Side-chain swaps in a minibinder against a Sandaracinus amylolyticus thioesterase domain-containing protein

The target is a thioesterase domain-containing protein from Sandaracinus amylolyticus.

Target sequence: MDDLLASSRFASWLGLRIVSRSDGACRIELPIRDEHANTRGIAHGGVIASLIDTAAGAAIALQPSIDGQGVVTVSLATSYLAPAQVGDVLVAEARRRSGGKRVVVCEVEVTSTKGDAIATALVTLAAAKPV

Starting binder sequence: SLESEVAEVIRHIAEVFGNNPAVIIFELEMLEEFYDPDEYPAVGDIIRRALRRLRRKLRRQLRRAAS

Folding the sequences together gives this model.
């Protein structure tokens, strides 16, 4: 069981499944269901963006935090390359590429198990500030 | 340091989106919004300098596209 996804109601509701995690990397799968798609069976771009954001956050969730702060997404830049359809299984691969303990950039690639390139993204994340 | 991390992140963003200053500007504006300049003046200076250069570059590109 993956404690990160078990503690996230949004990730569980969406159906995300962590396949692997390592230092600064994460692979997540998402089987596309009817609930993710429009009436033509094409997954909403927001579902793809949610997969991307979660993969980026999971890739850095194992990094030590200096003061135990959470991580927030500052920006998410996505290029959608091809549609995803109900029945597809999407795979997001996130890798930390730059930054350090307080601000990082992750690159995320989304493919289908059929071999299609679905999306590519750059996600900037930062340590949450105290309130 | 946070300053060095922000500088590294800005360089990486610029490398990824190199020929599209509008996209880089958007990314850096998100960073600017996140870091309050009263709390992070050095970080704010780094971001503002990068934004000034990018905005000049974008204006030059738009002039060339319009001519």
């Amino acid at each position: 069981m993956d404690d990160l996804l078990a503690s996230s109601r949004f990730a569980s509701w969406l159906g995300l499944r962590i396949v692997s995690r390592s230092d600064g990397a994460c692979r997540i799968e998402l089987p596309i269901r009817d609930e993710h798609a429009n009436t033509r069976g094409i997954a909403h771009g927001g579902v793809i963006a949610s997969l991307i954001d979660t993969a980026a956050g999971a890739a850095i969730a194992l990094q030590p935090s200096i003061d135990g702060q959470g991580v927030v997404t500052v920006s998410l830049a996505t290029s959608y390359l091809a549609p995803a359809q109900v029945g597809d299984v999407l795979v997001a691969e996130a890798r930390r590429r730059s930054g350090g303990k307080r601000v990082v950039v992750c690159e995320v690639e989304v493919t289908s198990t059929k071999g299609d390139a679905i999306a590519t993204a750059l996600v900037t994340l930062a340590a949450a500030k105290p309130v | 340091s946070l300053e060095s991390e922000v500088a590294e992140v800005i360089r990486h963003i610029a490398e990824v989106f190199g020929n599209n200053p509008a996209v880089i500007i958007f990314e850096l504006e998100m960073l600017e919004e996140f870091y309050d300049p009263d709390e992070y003046p050095a970080v704010g200076d780094i971001i503002r300098r990068a934004l000034r250069r990018l905005r000049r570059k974008l204006r030059r590109q738009l002039r060339r596209a319009a001519s």

Every structure and effect reported here comes from computational prediction, and none is measured.

Mutant 1. E8D/E27N/L31D alters the binder's first two helices. E8 rests against target S98, E27 hydrogen-bonds to target S75, and L31 grazes target V74, V103 and T124. The result is a large predicted loss, and the starting design remains the parent sequence. No reliable placement emerges for the mutant. Putting a charged aspartate beside two target valines is a plausible cost, although the shorter side chains at 8 and 27 may also contribute.

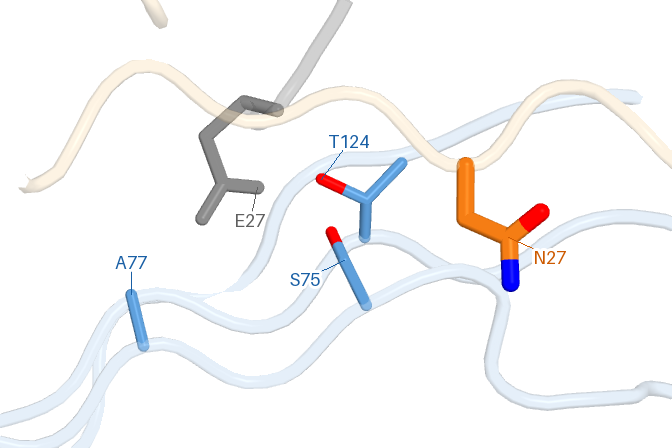
E27N overlaid on the parent pose near target S75, A77 and T124, with the old side chain gray, the new one orange and target residues blue. In every panel, a dashed line is a polar contact in that particular model; the discussion ignores those that don't recur across predictions.

Mutant 2. In N20Q/F34Y, loop residue N20 has no lasting target contact. F34, in helix 2, lies against target V72, V74, A126 and K129, and its backbone hydrogen-bonds to K129. This mutant is expected to be a stronger binder and becomes the parent sequence. Y34 keeps those contacts and adds hydrogen bonds to the backbone of target A127 and K129, while Q20 stays off the interface. Tyrosine probably suits the site because its ring covers a nonpolar patch and its hydroxyl reaches the adjacent main chain, though the two swaps are not tested separately.

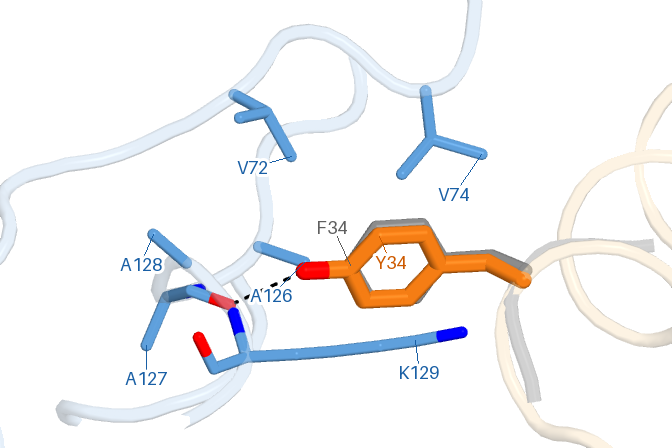
F34Y with target V72, V74 and A126 through K129.

Mutant 3. L2E/Y34N replaces L2, which leans on target R102, and Y34, which covers the patch around target V72, V74 and A126. A large loss is predicted, and both swaps are dropped. The binder's position becomes uncertain. Asparagine is likely too short and polar to replace the ring, and any attraction between E2 and target R102 does not appear to compensate.

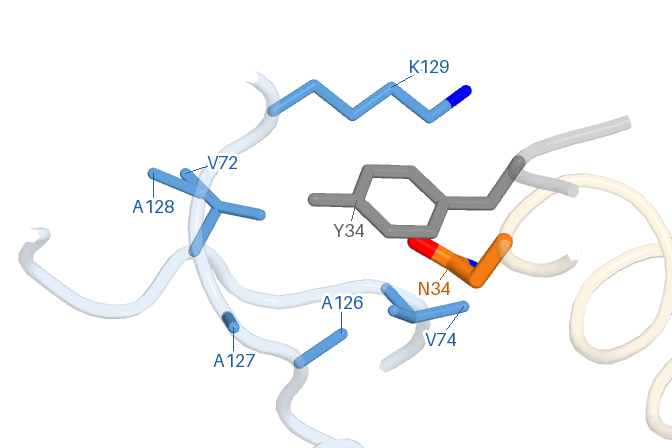
Y34N with target V72, V74 and A126 through K129.

Mutant 4. E8R/M30A changes E8, which lies against target S98, and M30 in helix 2, which lies against target S75. The pair gives a predicted gain and enters the parent sequence. R8 hydrogen-bonds through its own backbone to target S98 and also bonds to the backbone of target G99, while A30 only skims target V74 and S75. Binder E5 gains contact with target G99, and binder H12 gives up its hydrogen bond to target S98 and its packing against E107. A better fit of helix 1 along the target loop may explain the gain, but the smaller residue at 30 could also help.

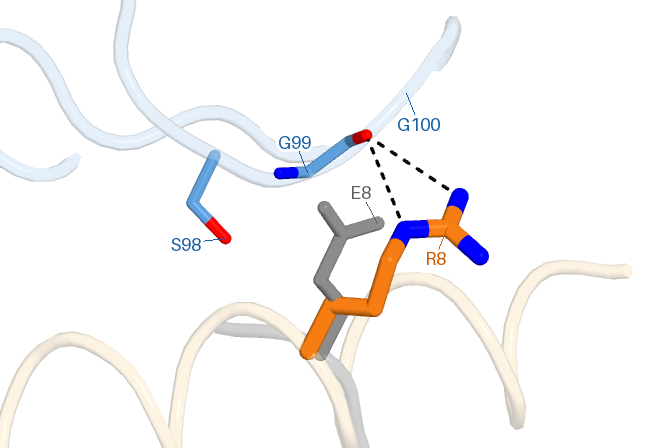
E8R with target S98, G99 and G100.

Mutant 5. F26A/E27K alters neighbors in helix 2. F26 makes no consistent contact with the target, and E27 hydrogen-bonds to target S75. The mutant is expected to be a much weaker binder, so the parent sequence stands. K27 keeps the hydrogen bond and packs against target S75 and L122, A26 stays clear of the target, and binder E5 loses its packing against target K101. These contacts do little to explain so large an effect. Removing the phenylalanine may disturb the binder's own packing.

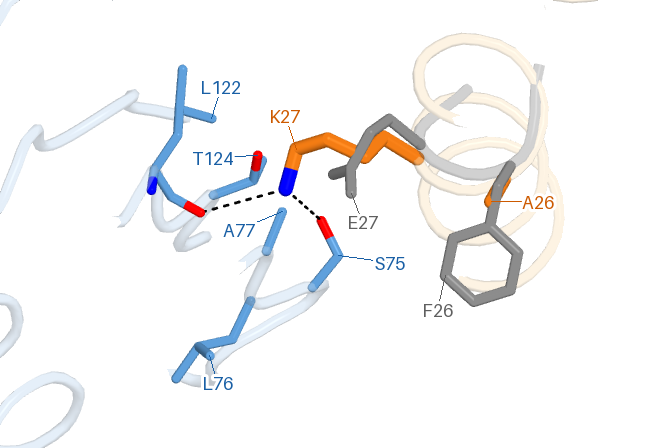
E27K and F26A with target S75, L76, A77, L122 and T124.

Mutant 6. R8S/E27K/R60A touches all three helices. R8 hydrogen-bonds to target S98 and G99, E27 does so to target S75, and R60 sits away from the interface. The predicted loss is large, and nothing is carried forward. With no dependable model of the complex, the cause is unclear. Serine has less reach and less helix-forming tendency than arginine, which might loosen helix 1 at the target loop.

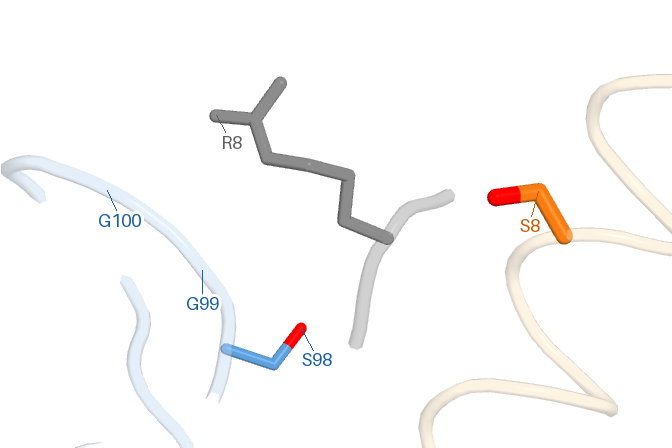
R8S overlaid on the parent pose near target S98, G99 and G100.

Mutant 7. E5K/R8Y changes two helix 1 residues facing that loop. E5 packs against target G99, G100 and K101, hydrogen-bonds to the backbone of target K101, R102 and V103, and forms a salt bridge with R102. R8 bonds to target S98 and G99. A far weaker binder is expected, and the parent sequence is kept. The mutant finds no well-defined pose. A carboxylate can accept hydrogen bonds from several backbone NH groups at once, whereas lysine cannot and brings a positive charge toward target K101 and R102. That reversal is the likelier cause, with Y8 a possible contributor.

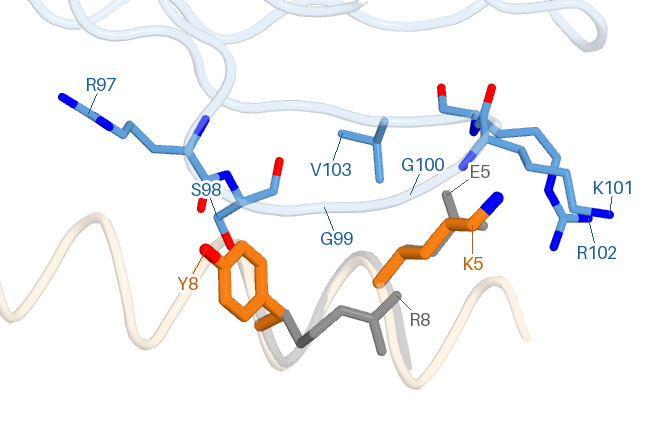
E5K and R8Y overlaid on the parent pose beside target R97 through V103.

Mutant 8. In S1F/F17L/Y34A, the terminal S1 brushes target R102, F17 in helix 1 contacts target L122, and Y34 spans target V72, V74, A126 and K129. The outcome is a large predicted loss, leaving the parent sequence unchanged. The binding mode is unresolved. Alanine at 34 offers neither a ring nor a hydroxyl, so it probably leaves the nonpolar patch uncovered and the backbone of target A127 without its binder partner.

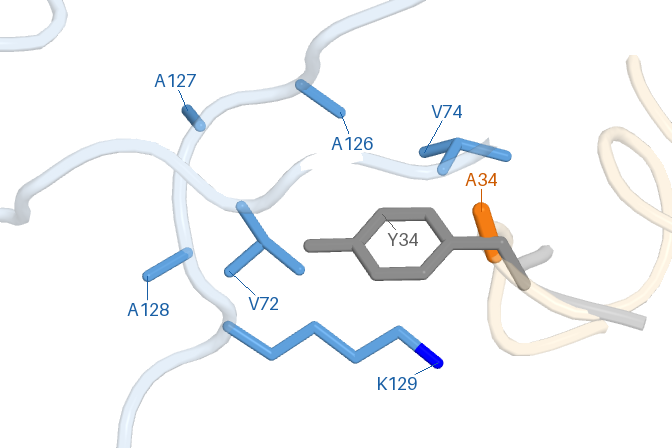
Y34A overlaid on the parent pose near target V72, V74 and A126 through K129.

Mutant 9. E5W/I13Y/L31I replaces E5, which holds the target loop around R102, I13, which rests on target V105, and L31, which lightly contacts target V74, V103 and T124. These swaps bring a large predicted loss and are discarded. No trustworthy pose is obtained. Tryptophan cannot reproduce the glutamate's hydrogen bonds or salt bridge, and tyrosine at 13 may crowd the target's strands.

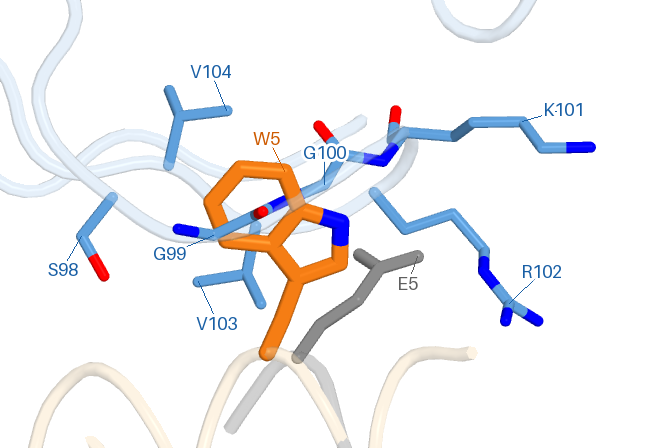
E5W overlaid on the parent pose beside target S98 through V104.

Mutant 10. R8S/V16F/Y34L alters R8, bonded to target S98 and G99, V16, which touches target L122, and Y34, on the patch around target V72 and V74. The mutant is expected to be a weaker binder, and the parent sequence stays. S8 keeps only the bond to target G99, and L34 touches only target V74. F16 reaches target E107 as well as L122. Elsewhere, binder F17 gains contact with target A77, binder E39 forms a salt bridge with target K129, and binder E5 loses its packing against target K101. The additions apparently fail to offset the reduced contact at 8 and 34, where leucine supplies nonpolar surface but lacks tyrosine's reach.

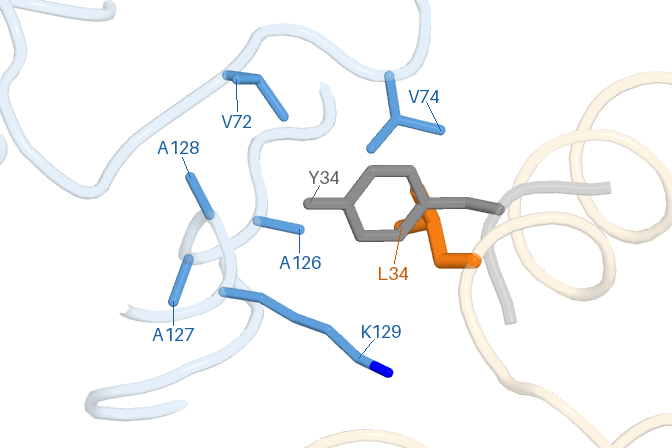
Y34L with target V72, V74 and A126 through K129.

Mutant 11. S1N/I13W changes S1, in marginal contact with target R102, and I13, which sits on target V105. The prediction is a large loss, and neither swap is retained. N1 remains marginal, W13 contacts target V105 and T124, and binder V9 loses contact with target V104. The bulky indole may prop helix 1 away from the strands, which would also fit the result for the mutant containing I13Y.

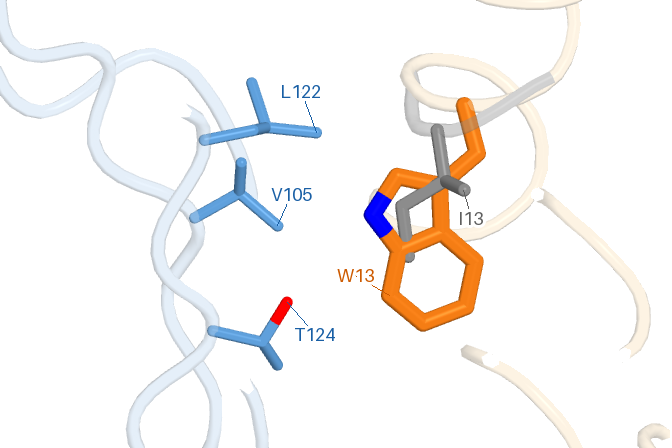
I13W with target V105, L122 and T124.

Mutant 12. D36P/L54A alters a loop residue and a helix 3 residue, neither in regular contact with the target. A predicted gain follows, and both swaps join the parent sequence. P36 just reaches target K129, and A54 remains off the interface. So slight a contact hardly explains the gain. Proline may stiffen the loop that follows Y34, but its effect cannot be separated from that of L54A.

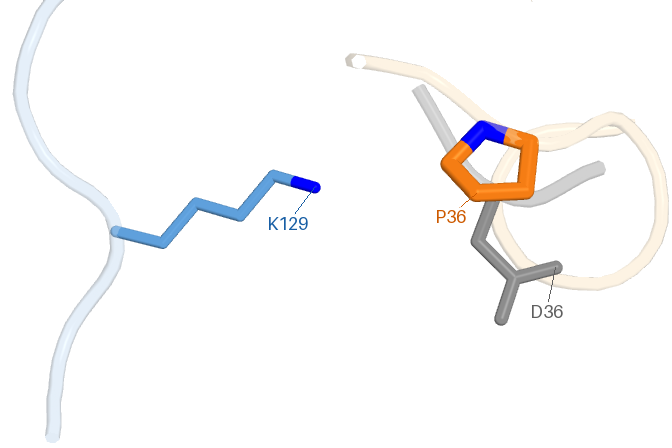
D36P with target K129.

Mutant 13. F17L/E27K replaces F17, now lying against target A77 and L122, and E27, hydrogen-bonded to target S75. This combination is expected to be a stronger binder and becomes the parent sequence. L17 retains the contact with target L122. K27 packs against that same leucine and hydrogen-bonds to target S75, T124 and the backbone of L122, while binder F26 now rests on target S75. Lysine seems to fit because its hydrocarbon stem can lie on leucine while its amine reaches several oxygens. Both swaps appear earlier in mutants with large predicted losses, so context matters: here F26, R8 and Y34 are intact, and the smaller L17 may leave room for K27.

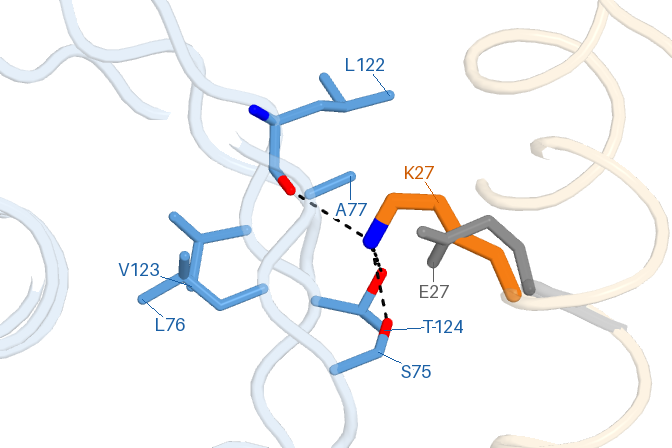
E27K with target S75 through A77 and L122 through T124.

Mutant 14. G18K/L58H/A66G changes one loop position and two in helix 3, none of which consistently touches the target. The result is a predicted gain, and all three swaps pass into the parent sequence. The new residues also stay away from the target, so contacts offer no explanation. An indirect effect on the binder's fold or surface charge is possible.

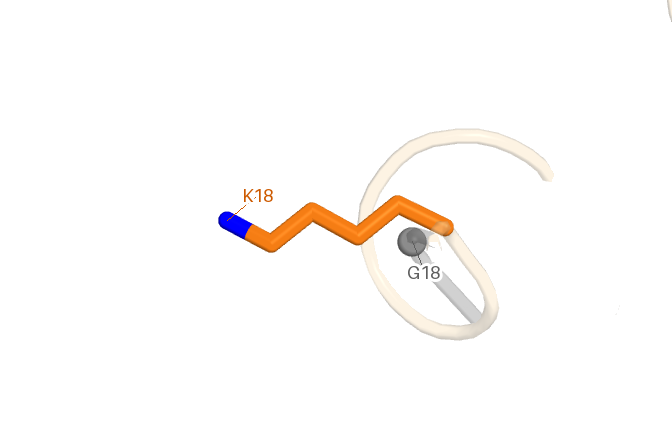
G18K, with no target residue close enough to be drawn.

Mutant 15. V23I/Y34Q alters both ends of helix 2. V23 grazes target A77, and Y34 packs against target V72, V74, A126 and K129 while bonding to the backbone of A127 and K129. A much weaker binder is expected, and the parent sequence is retained. The complex cannot be modelled with confidence. The added methyl group at 23 is a modest change, so suspicion falls on glutamine, which can form hydrogen bonds but lacks the broad nonpolar face of a ring.

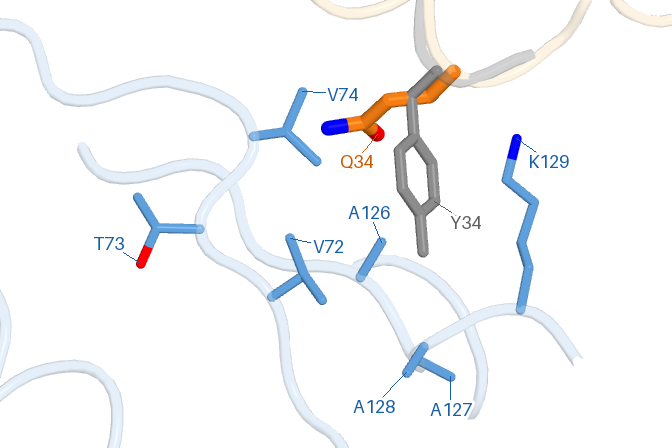
Y34Q overlaid on the parent pose near target V72 through V74 and A126 through K129.

Mutant 16. In S1E/E5Y/V16H, S1 lies at the edge of target R102, E5 bonds to the backbone of target K101 through V103 and pairs with R102, and V16 rests on target L122. The swaps produce a large predicted loss and are not adopted. Again no clear pose is found. Tyrosine removes the carboxylate at 5, which a glutamate at the terminus seems unable to replace, and histidine puts a more polar group against the target leucine.

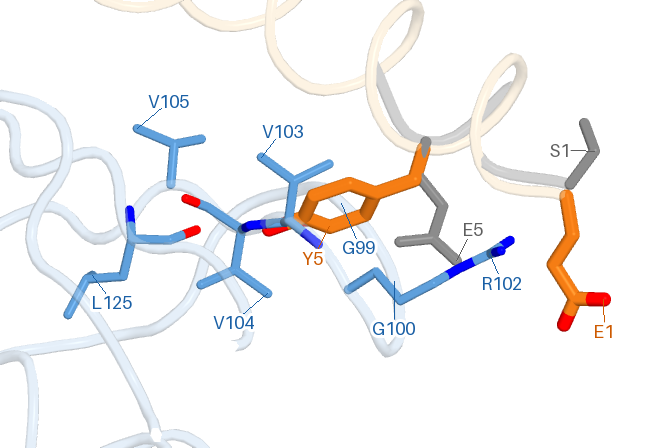
E5Y and S1E overlaid on the parent pose near target G99, G100 and R102 through V105.

The best design is mutant 14, which carries E8R/F17L/G18K/N20Q/E27K/M30A/F34Y/D36P/L54A/L58H/A66G. Its interface is confidently modelled, and it is expected to be a much stronger binder than the starting design.

Final binder sequence: SLESEVARVIRHIAEVLKNQPAVIIFKLEALEEYYPPDEYPAVGDIIRRALRRARRKHRRQLRRAGS

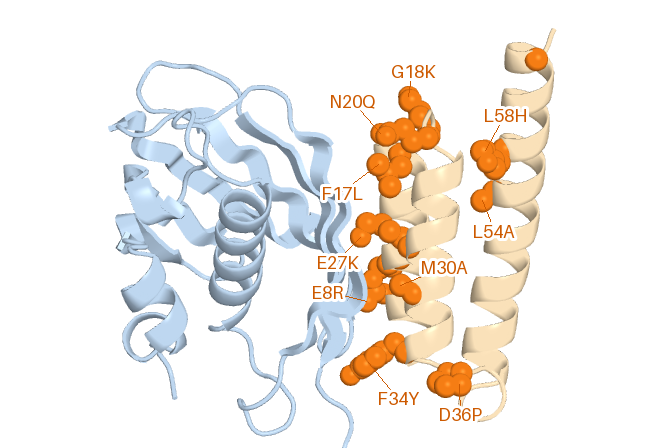
The final complex, with the target pale blue, the binder pale orange and side chains that differ from the start shown as orange spheres.

The predictions favor a binder that lays two helices across the target's strands and secures the loops beside them. In helix 1, they favor glutamate at 5 for the backbone of target K101 through V103 and the charge of R102, supported by arginine at 8 near target S98 and G99. Binder L2 lies against target R102, and binder H12 hydrogen-bonds to target E107. Moderately sized aliphatic residues, V9, I13, V16 and L17, cover target V103 through V105 and L122.

In helix 2, the predictions favor tyrosine at 34, with a ring for target V72, V74 and A126 and a hydroxyl for the nearby backbone. Lysine at 27 suits target S75, L122 and T124 when accompanied by L17 and F26. Binder A30 and L31 add nonpolar contact with target V74 and T124, respectively.

The changes to avoid are those that accompany predicted losses: removing the carboxylate at 5, placing a large aromatic at 13, using a nonaromatic residue at 34, and possibly shortening 8, trimming F26 or putting a charge at 31. Because every mutant combines swaps, each of these preferences is an inference.